# Mutations in a nanobody directed at a mycobacterial PUA domain

The nanobody covers a surface made up of a strand edge, a short helix and neighbouring loops that carry both acidic and basic side chains. This surface belongs to a PUA domain-containing protein from a Mycobacterium species. All structures and outcomes described here come from computation, and experiments might show something different.

Target sequence: MRYAAEAAGSLTLDEGAVRAVVAQRRSLLAAGITTISGRFYAGDVVELRGPDATMVARGVVAYDATELATMMGRSTTDLPGELRRPAVHADDLVAVQPAK

Starting nanobody (VHH, 121 residues): QVQLQESGGGLVQAGGSLRLSCAASGTDFDPDVTGWYRQAPGKEREFVAAIIDRRRILYADSVKGRFTISRDNAKNTVYLQMNSLKPEDTAVYYCAVYPMGEEVIVGVNYWGQGTQVTVSS

Predicted starting complex, target first:
Amino acid sequence: MRYAAEAAGSLTLDEGAVRAVVAQRRSLLAAGITTISGRFYAGDVVELRGPDATMVARGVVAYDATELATMMGRSTTDLPGELRRPAVHADDLVAVQPAK
Amino acid sequence: QVQLQESGGGLVQAGGSLRLSCAASGTDFDPDVTGWYRQAPGKEREFVAAIIDRRRILYADSVKGRFTISRDNAKNTVYLQMNSLKPEDTAVYYCAVYPMGEEVIVGVNYWGQGTQVTVSS
Repeated sequence: MRYAAEAAGSLTLDEGAVRAVVAQRRSLLAAGITTISGRFYAGDVVELRGPDATMVARGVVAYDATELATMMGRSTTDLPGELRRPAVHADDLVAVQPAK
Repeated sequence: QVQLQESGGGLVQAGGSLRLSCAASGTDFDPDVTGWYRQAPGKEREFVAAIIDRRRILYADSVKGRFTISRDNAKNTVYLQMNSLKPEDTAVYYCAVYPMGEEVIVGVNYWGQGTQVTVSS
């Protein structure tokens, strides 16, 4: 189970991306990422955090951290085809259940 | 803090060439990711080119074969050689660097002020 692995880093999401991932169960697009932390590679497990730094999900990232840096944030168009897929596919997301 | 200064923009006829420079200042500056982006009036900012992990190079499909990104580490400078320019290349060009680390990597990207490129037909 991939989401049981220790996280290799984290992504901070804007409010819209949190709603898309958590409430709507959609894939995370790079445009919704505001911060990248850690040096990770495609296939690694990362934490997804809301703007308040609260972890809202874990997921398997489709890109290296350095690739995401070139594509994150709104309005990054004309990317080469290999970079047009979601940052985390919906099937690779696990929402965090509250402790207690 | 890293500061970025773009230069080399200007007015050029279609088919011409320009070389943009992005000079970076800051102690121990060695970014893992360096990129060029552009924004035309009324359009969203778009990706142009990047050097990833100091060696892997990516280009937007619209510029591939015409533009070349390169880096001179001794001068802390990134270049964009633009050949065979088209009116569609008219935009403000921005460089950006992402000094990726292990604790806090990228929350505030360092961007230059931009340099205008205008390609007349």

Residues are numbered sequentially along each chain, without an antibody numbering scheme. In the starting model, CDR1 and CDR2 meet the target helix around T66–T70, CDR3 reaches the target strand at I36, and the framework lies against the target loop spanning T77–R84. Each variant is made from, and compared with, the parent sequence, meaning the best design up to that point.

## V33→N

The CDR1 mutation V33→N sharply decreases predicted affinity and is discarded. Binder V33 rests against T66 of the target helix, whereas the asparagine variant yields no reliable binding arrangement. A small nonpolar side chain probably suits this spot better than an amide, which needs hydrogen-bond partners once buried.

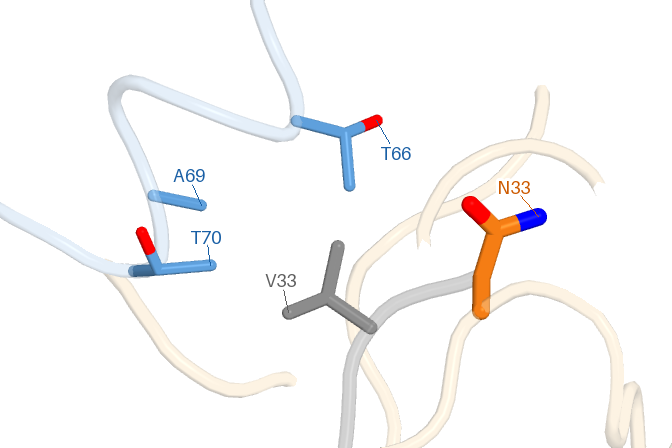
V33→N beside target T66, A69 and T70, with the old side chain in gray, the new one in orange and target residues in blue, as in all close-ups. Throughout, dashed lines are the polar contacts of just the one model drawn; the text follows the consensus of the predictions, so the two can differ.

## D53→I

With D53→I in CDR2, predicted binding is greatly reduced, so the parent sequence stands. Binder D53 touches and hydrogen-bonds to target T66, although it also sits near the like-charged target D64. Isoleucine removes that repulsion but cannot form the bond, and the variant cannot be placed with confidence. The polar contact seems to outweigh the charge penalty.

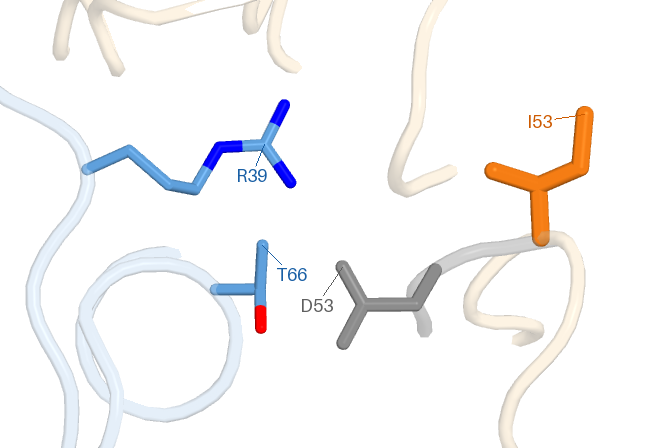
D53→I near target R39 and T66, with the variant superimposed on the parent pose.

## P99→I/V104→T/I105→L

The CDR3 variant P99→I/V104→T/I105→L is a better predicted binder and becomes the parent sequence. Binder positions 99 and 104 make no persistent target contact before or after. Binder I105 only grazes target I36 and S37, but L105 forms a main-chain hydrogen bond with target G38.

Nearby, binder G107 gains a main-chain bond to target I36, the partner of binder V106 in the starting model, and binder M100 now lies against target G38 and R39. The loop appears to settle along the strand edge in a shifted register, though no single mutation can be credited.

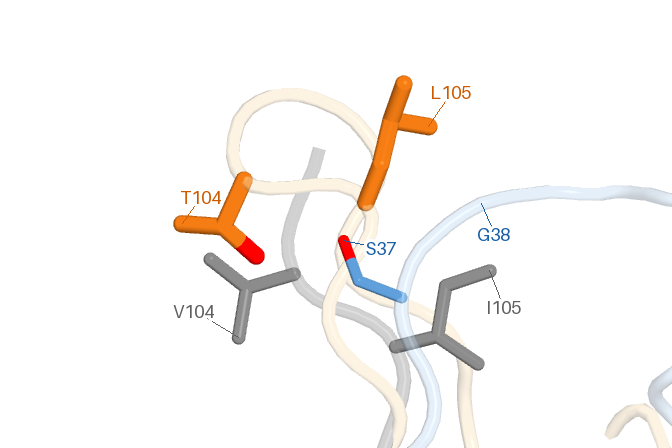
I105→L and V104→T beside target S37 and G38, with the previous binder superimposed on the new pose.

## I52→V/D53→S/V106→D

I52→V/D53→S/V106→D is predicted to destabilize the complex severely and is not kept. In the parent, CDR2 residue I52 spans target T66, E67 and T70, D53 bonds to T66, and CDR3 residue V106 lightly brushes target T35–S37. No dependable pose emerges for the variant. Trimming the helix contacts and placing a charge by the strand could each contribute.

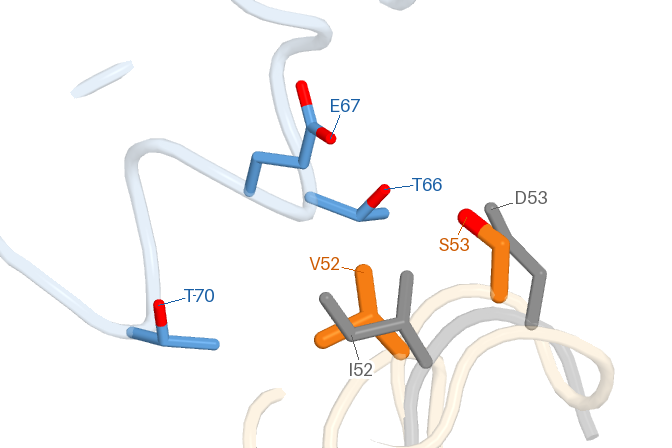
I52→V and D53→S against target T66, E67 and T70, with the variant overlaid on the parent pose.

## I52→V/G107→A

Predicted affinity decreases with I52→V/G107→A, and the parent is retained. Valine at binder position 52, one carbon smaller than isoleucine, still reaches target T66 but loses E67 and T70. A107 in CDR3 preserves the main-chain bond to target I36. Poorer coverage of the helix is the likelier cause, although a cost from replacing the flexible glycine cannot be excluded.

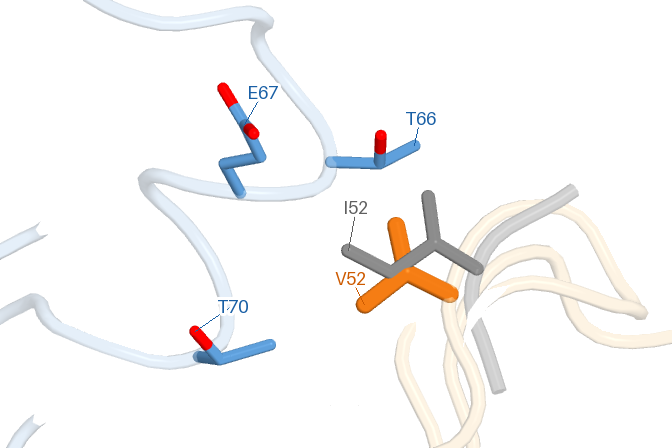
I52→V next to target T66, E67 and T70.

## D32→Q/Y98→Q/V106→F

D32→Q/Y98→Q/V106→F gives a far poorer predicted binder and is dropped. The mutations remove the charge with which CDR1 residue D32 pairs with target R39, take away the CDR3 ring at Y98 that leans on target A69, and enlarge binder V106 beside the strand. The variant's placement is too uncertain to show new contacts or to apportion the loss.

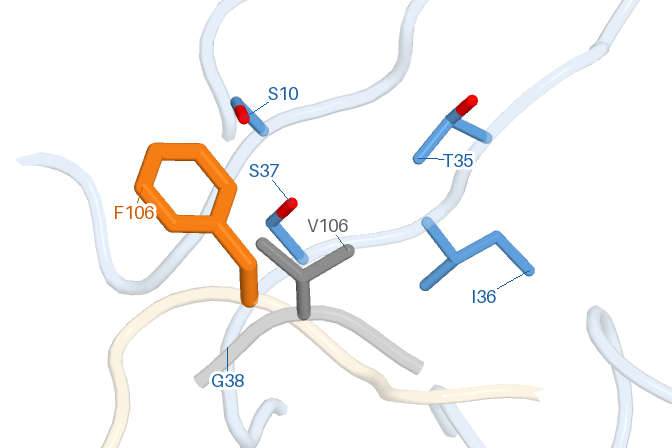
V106→F with target S10, T35, I36, S37 and G38.

## D32→G

Predicted binding is reduced by D32→G, which is not carried forward. The salt bridge from binder D32 to target R39 disappears, leaving glycine in only faint contact with target T66. Binder V33 gains contact with target T70, and framework D61 and S62 gain backbone hydrogen bonds to target D78, but these evidently do not compensate. This single mutation supports a role for the acidic side chain opposite R39.

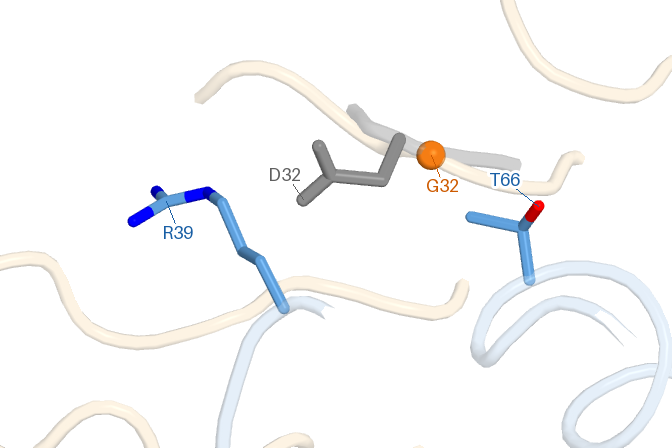
D32→G near target R39 and T66.

## D53→A/L58→F

The CDR2 pair D53→A/L58→F causes a large decrease in predicted affinity, leaving the parent in place. Alanine cannot reproduce the hydrogen bond from binder D53 to target T66, and phenylalanine adds bulk where binder L58 meets target L83. No trustworthy pose is obtained. The result echoes D53→I, so it does not establish whether the larger ring is itself harmful.

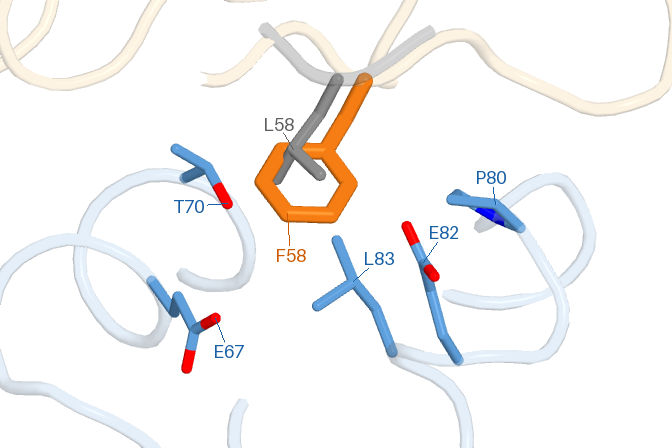
L58→F among target E67, T70, P80, E82 and L83.

## I52→V/R56→F/L105→D

I52→V/R56→F/L105→D is a poorer predicted binder and is set aside. Binder V52 again touches only target T66. In CDR2, R56 gives up its salt bridge with target E67, and F56 finds no lasting partner. Binder D105 keeps the main-chain bond to target G38 and adds a backbone bond to S37, while the extra contacts seen with D32→G recur. The loss plausibly arises at the helix, where both CDR2 mutations abandon E67.

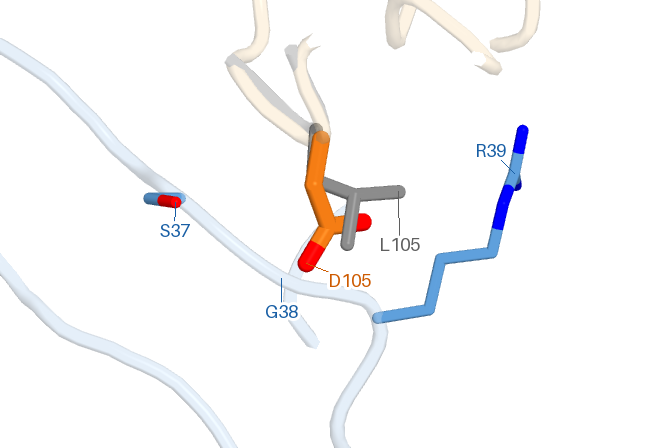
L105→D alongside target S37, G38 and R39.

## D32→S/T104→A/L105→I

D32→S/T104→A/L105→I is predicted to destabilize the complex, so the parent is kept. Binder S32 loses the salt bridge to target R39 and scarcely reaches T66. In CDR3, A104 grazes target G38, while I105 retains the G38 bond and adds one to S37, showing that this pairing does not require leucine.

Binder D53 also loses its hold on target T66, and framework Y37 its bond to the backbone of target T70, despite gains at binder V33 and S62. As with D32→G, the missing charge is a plausible contributor.

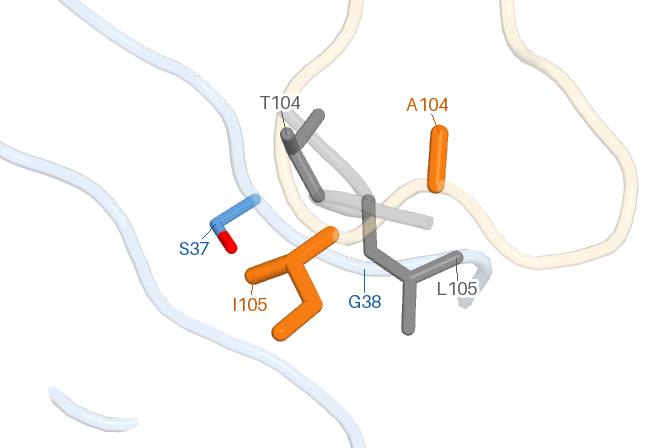
L105→I and T104→A beside target S37 and G38.

## I52→P/D53→N/Y98→R

Predicted binding falls steeply with I52→P/D53→N/Y98→R, and the variant is discarded. All of these binder positions contact the target helix in the parent, and the variant has no well-defined pose. Proline may distort CDR2, asparagine removes the charge beside target T66, and arginine puts a positive charge by the nonpolar target A69. Their effects cannot be separated.

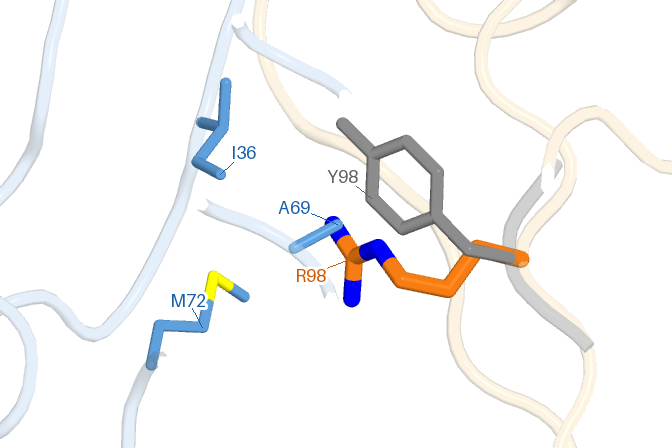
Y98→R near target I36, A69 and M72, with the variant placed onto the parent pose.

## M100→I/V106→I

Predicted affinity increases with M100→I/V106→I, and this CDR3 variant becomes the parent sequence. Binder I100 keeps methionine's contact with target R39 but not with G38, and I106 skims target T35–S37 just as valine does. The contacts do not explain the gain. One possibility is that a branched, less flexible side chain at position 100 steadies the loop.

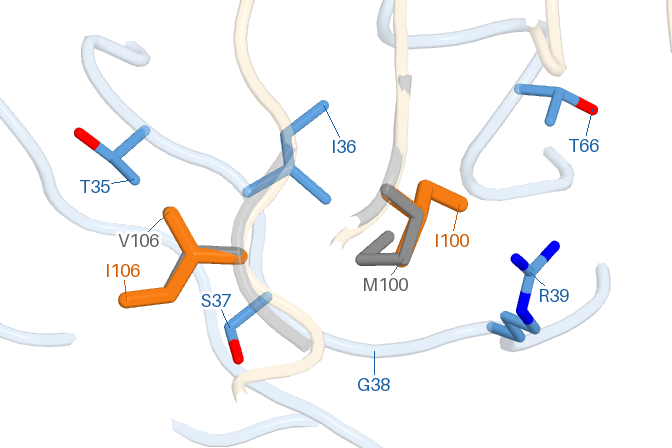
M100→I and V106→I with target T35, I36, S37, G38, R39 and T66.

## Y98→W/I100→F/L105→Q

With Y98→W/I100→F/L105→Q in CDR3, predicted binding is reduced and the parent is unchanged. Binder W98 still meets target A69, F100 reaches target A65 as well as R39, and Q105 maintains the main-chain bond to target G38. Binder D53 even gains a salt bridge to R39. These contacts offer no clear reason for the decrease, though the larger rings may fit less comfortably.

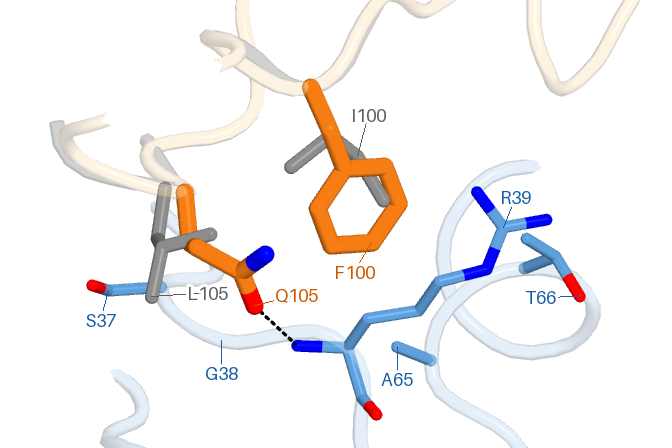
I100→F and L105→Q near target S37, G38, R39, A65 and T66.

## N109→M

N109→M in CDR3 is predicted to stabilize the complex and is adopted into the parent sequence. Binder N109 has only glancing contact with target M72, and M109 has similarly slight contact with target A69. The gain belongs to this mutation, but the contacts hardly account for it. Methionine may suit these nonpolar neighbours better than an amide does.

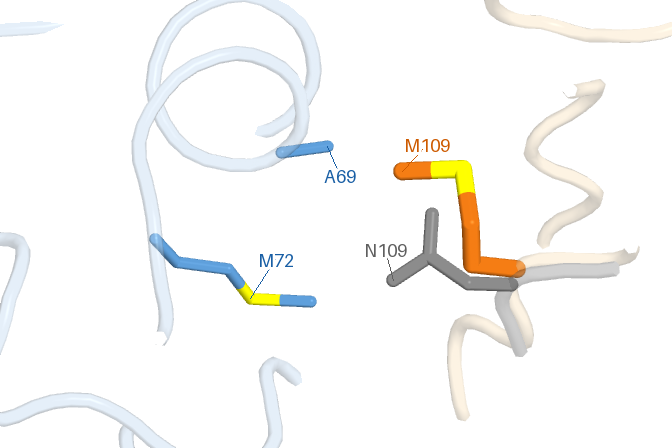
N109→M beside target A69 and M72.

## Y98→F

Predicted binding is essentially unchanged by Y98→F, so tyrosine stays. Without the hydroxyl, the binder's ring remains against target A69 and also touches target I36. This suggests that the ring provides the useful contact and that the hydroxyl contributes little.

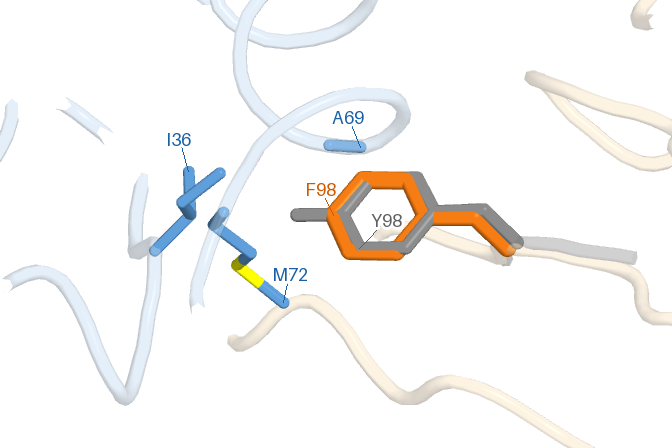
Y98→F with target I36, A69 and M72.

## D53→I/I100→T/L105→S

D53→I/I100→T/L105→S decreases predicted affinity and is not adopted. Binder I53 loses the hydrogen bond to target T66 and makes no consistent target contact. Binder T100 still touches target R39, S105 keeps the parent's backbone bonds to target S37 and G38, and framework Y37 gains contact with target R74. The lost T66 bond is the most apparent explanation, consistent with D53→I alone, although the smaller, polar CDR3 residues may also contribute.

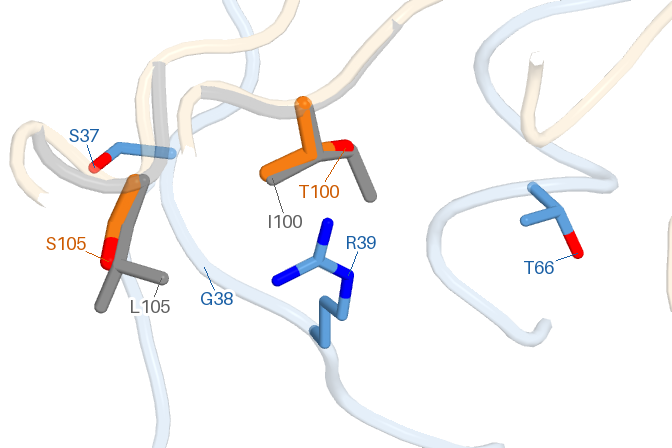
L105→S and I100→T near target S37, G38, R39 and T66.

## The final design

The best design is the N109→M variant, which carries P99→I/M100→I/V104→T/I105→L/V106→I/N109→M, all in CDR3. It is a much better predicted binder than the starting nanobody, and its interface is modelled with moderate confidence.

Final sequence: QVQLQESGGGLVQAGGSLRLSCAASGTDFDPDVTGWYRQAPGKEREFVAAIIDRRRILYADSVKGRFTISRDNAKNTVYLQMNSLKPEDTAVYYCAVYIIGEETLIGVMYWGQGTQVTVSS

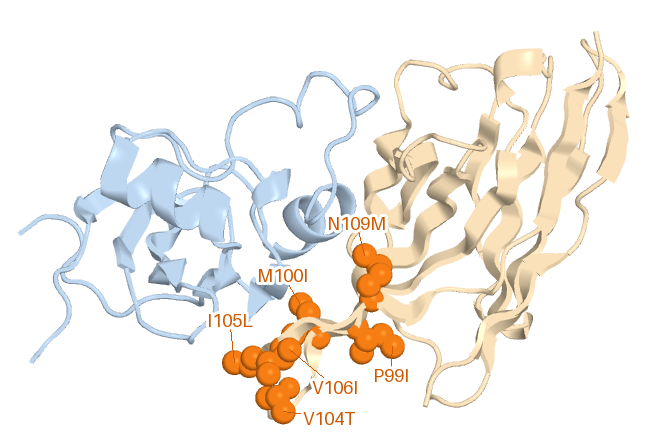
The whole final complex, with the target in pale blue, the binder in pale orange and side chains that differ from the start as orange spheres.

## What the predictions favor on this target

At the target helix, the predictions favor a small nonpolar residue at binder position 33, isoleucine at 52 to span T66, E67 and T70, and aspartate at 53 to bond with T66. Tyrosine or phenylalanine at binder position 98 covers target A69. Charge pairing also appears useful, with binder D32 opposite target R39 and, less directly tested, binder R56 opposite target E67.

At the strand edge, the favored designs pair the main chain of binder positions 105 and 107 with target G38 and I36. Various side chains at 105 preserve this pairing, but the best design has aliphatic residues at 99, 100, 105 and 106 and methionine at 109. Binder L58 and framework F47, D61 and S62 cover the target's D78–R84 loop, though their individual contributions remain untested.

The changes to avoid, according to the predictions, are an amide at binder position 33, loss of the aspartate at 32 or 53 and, on the evidence of combined mutations only, shortening I52 or placing larger rings at 98 and 100 together.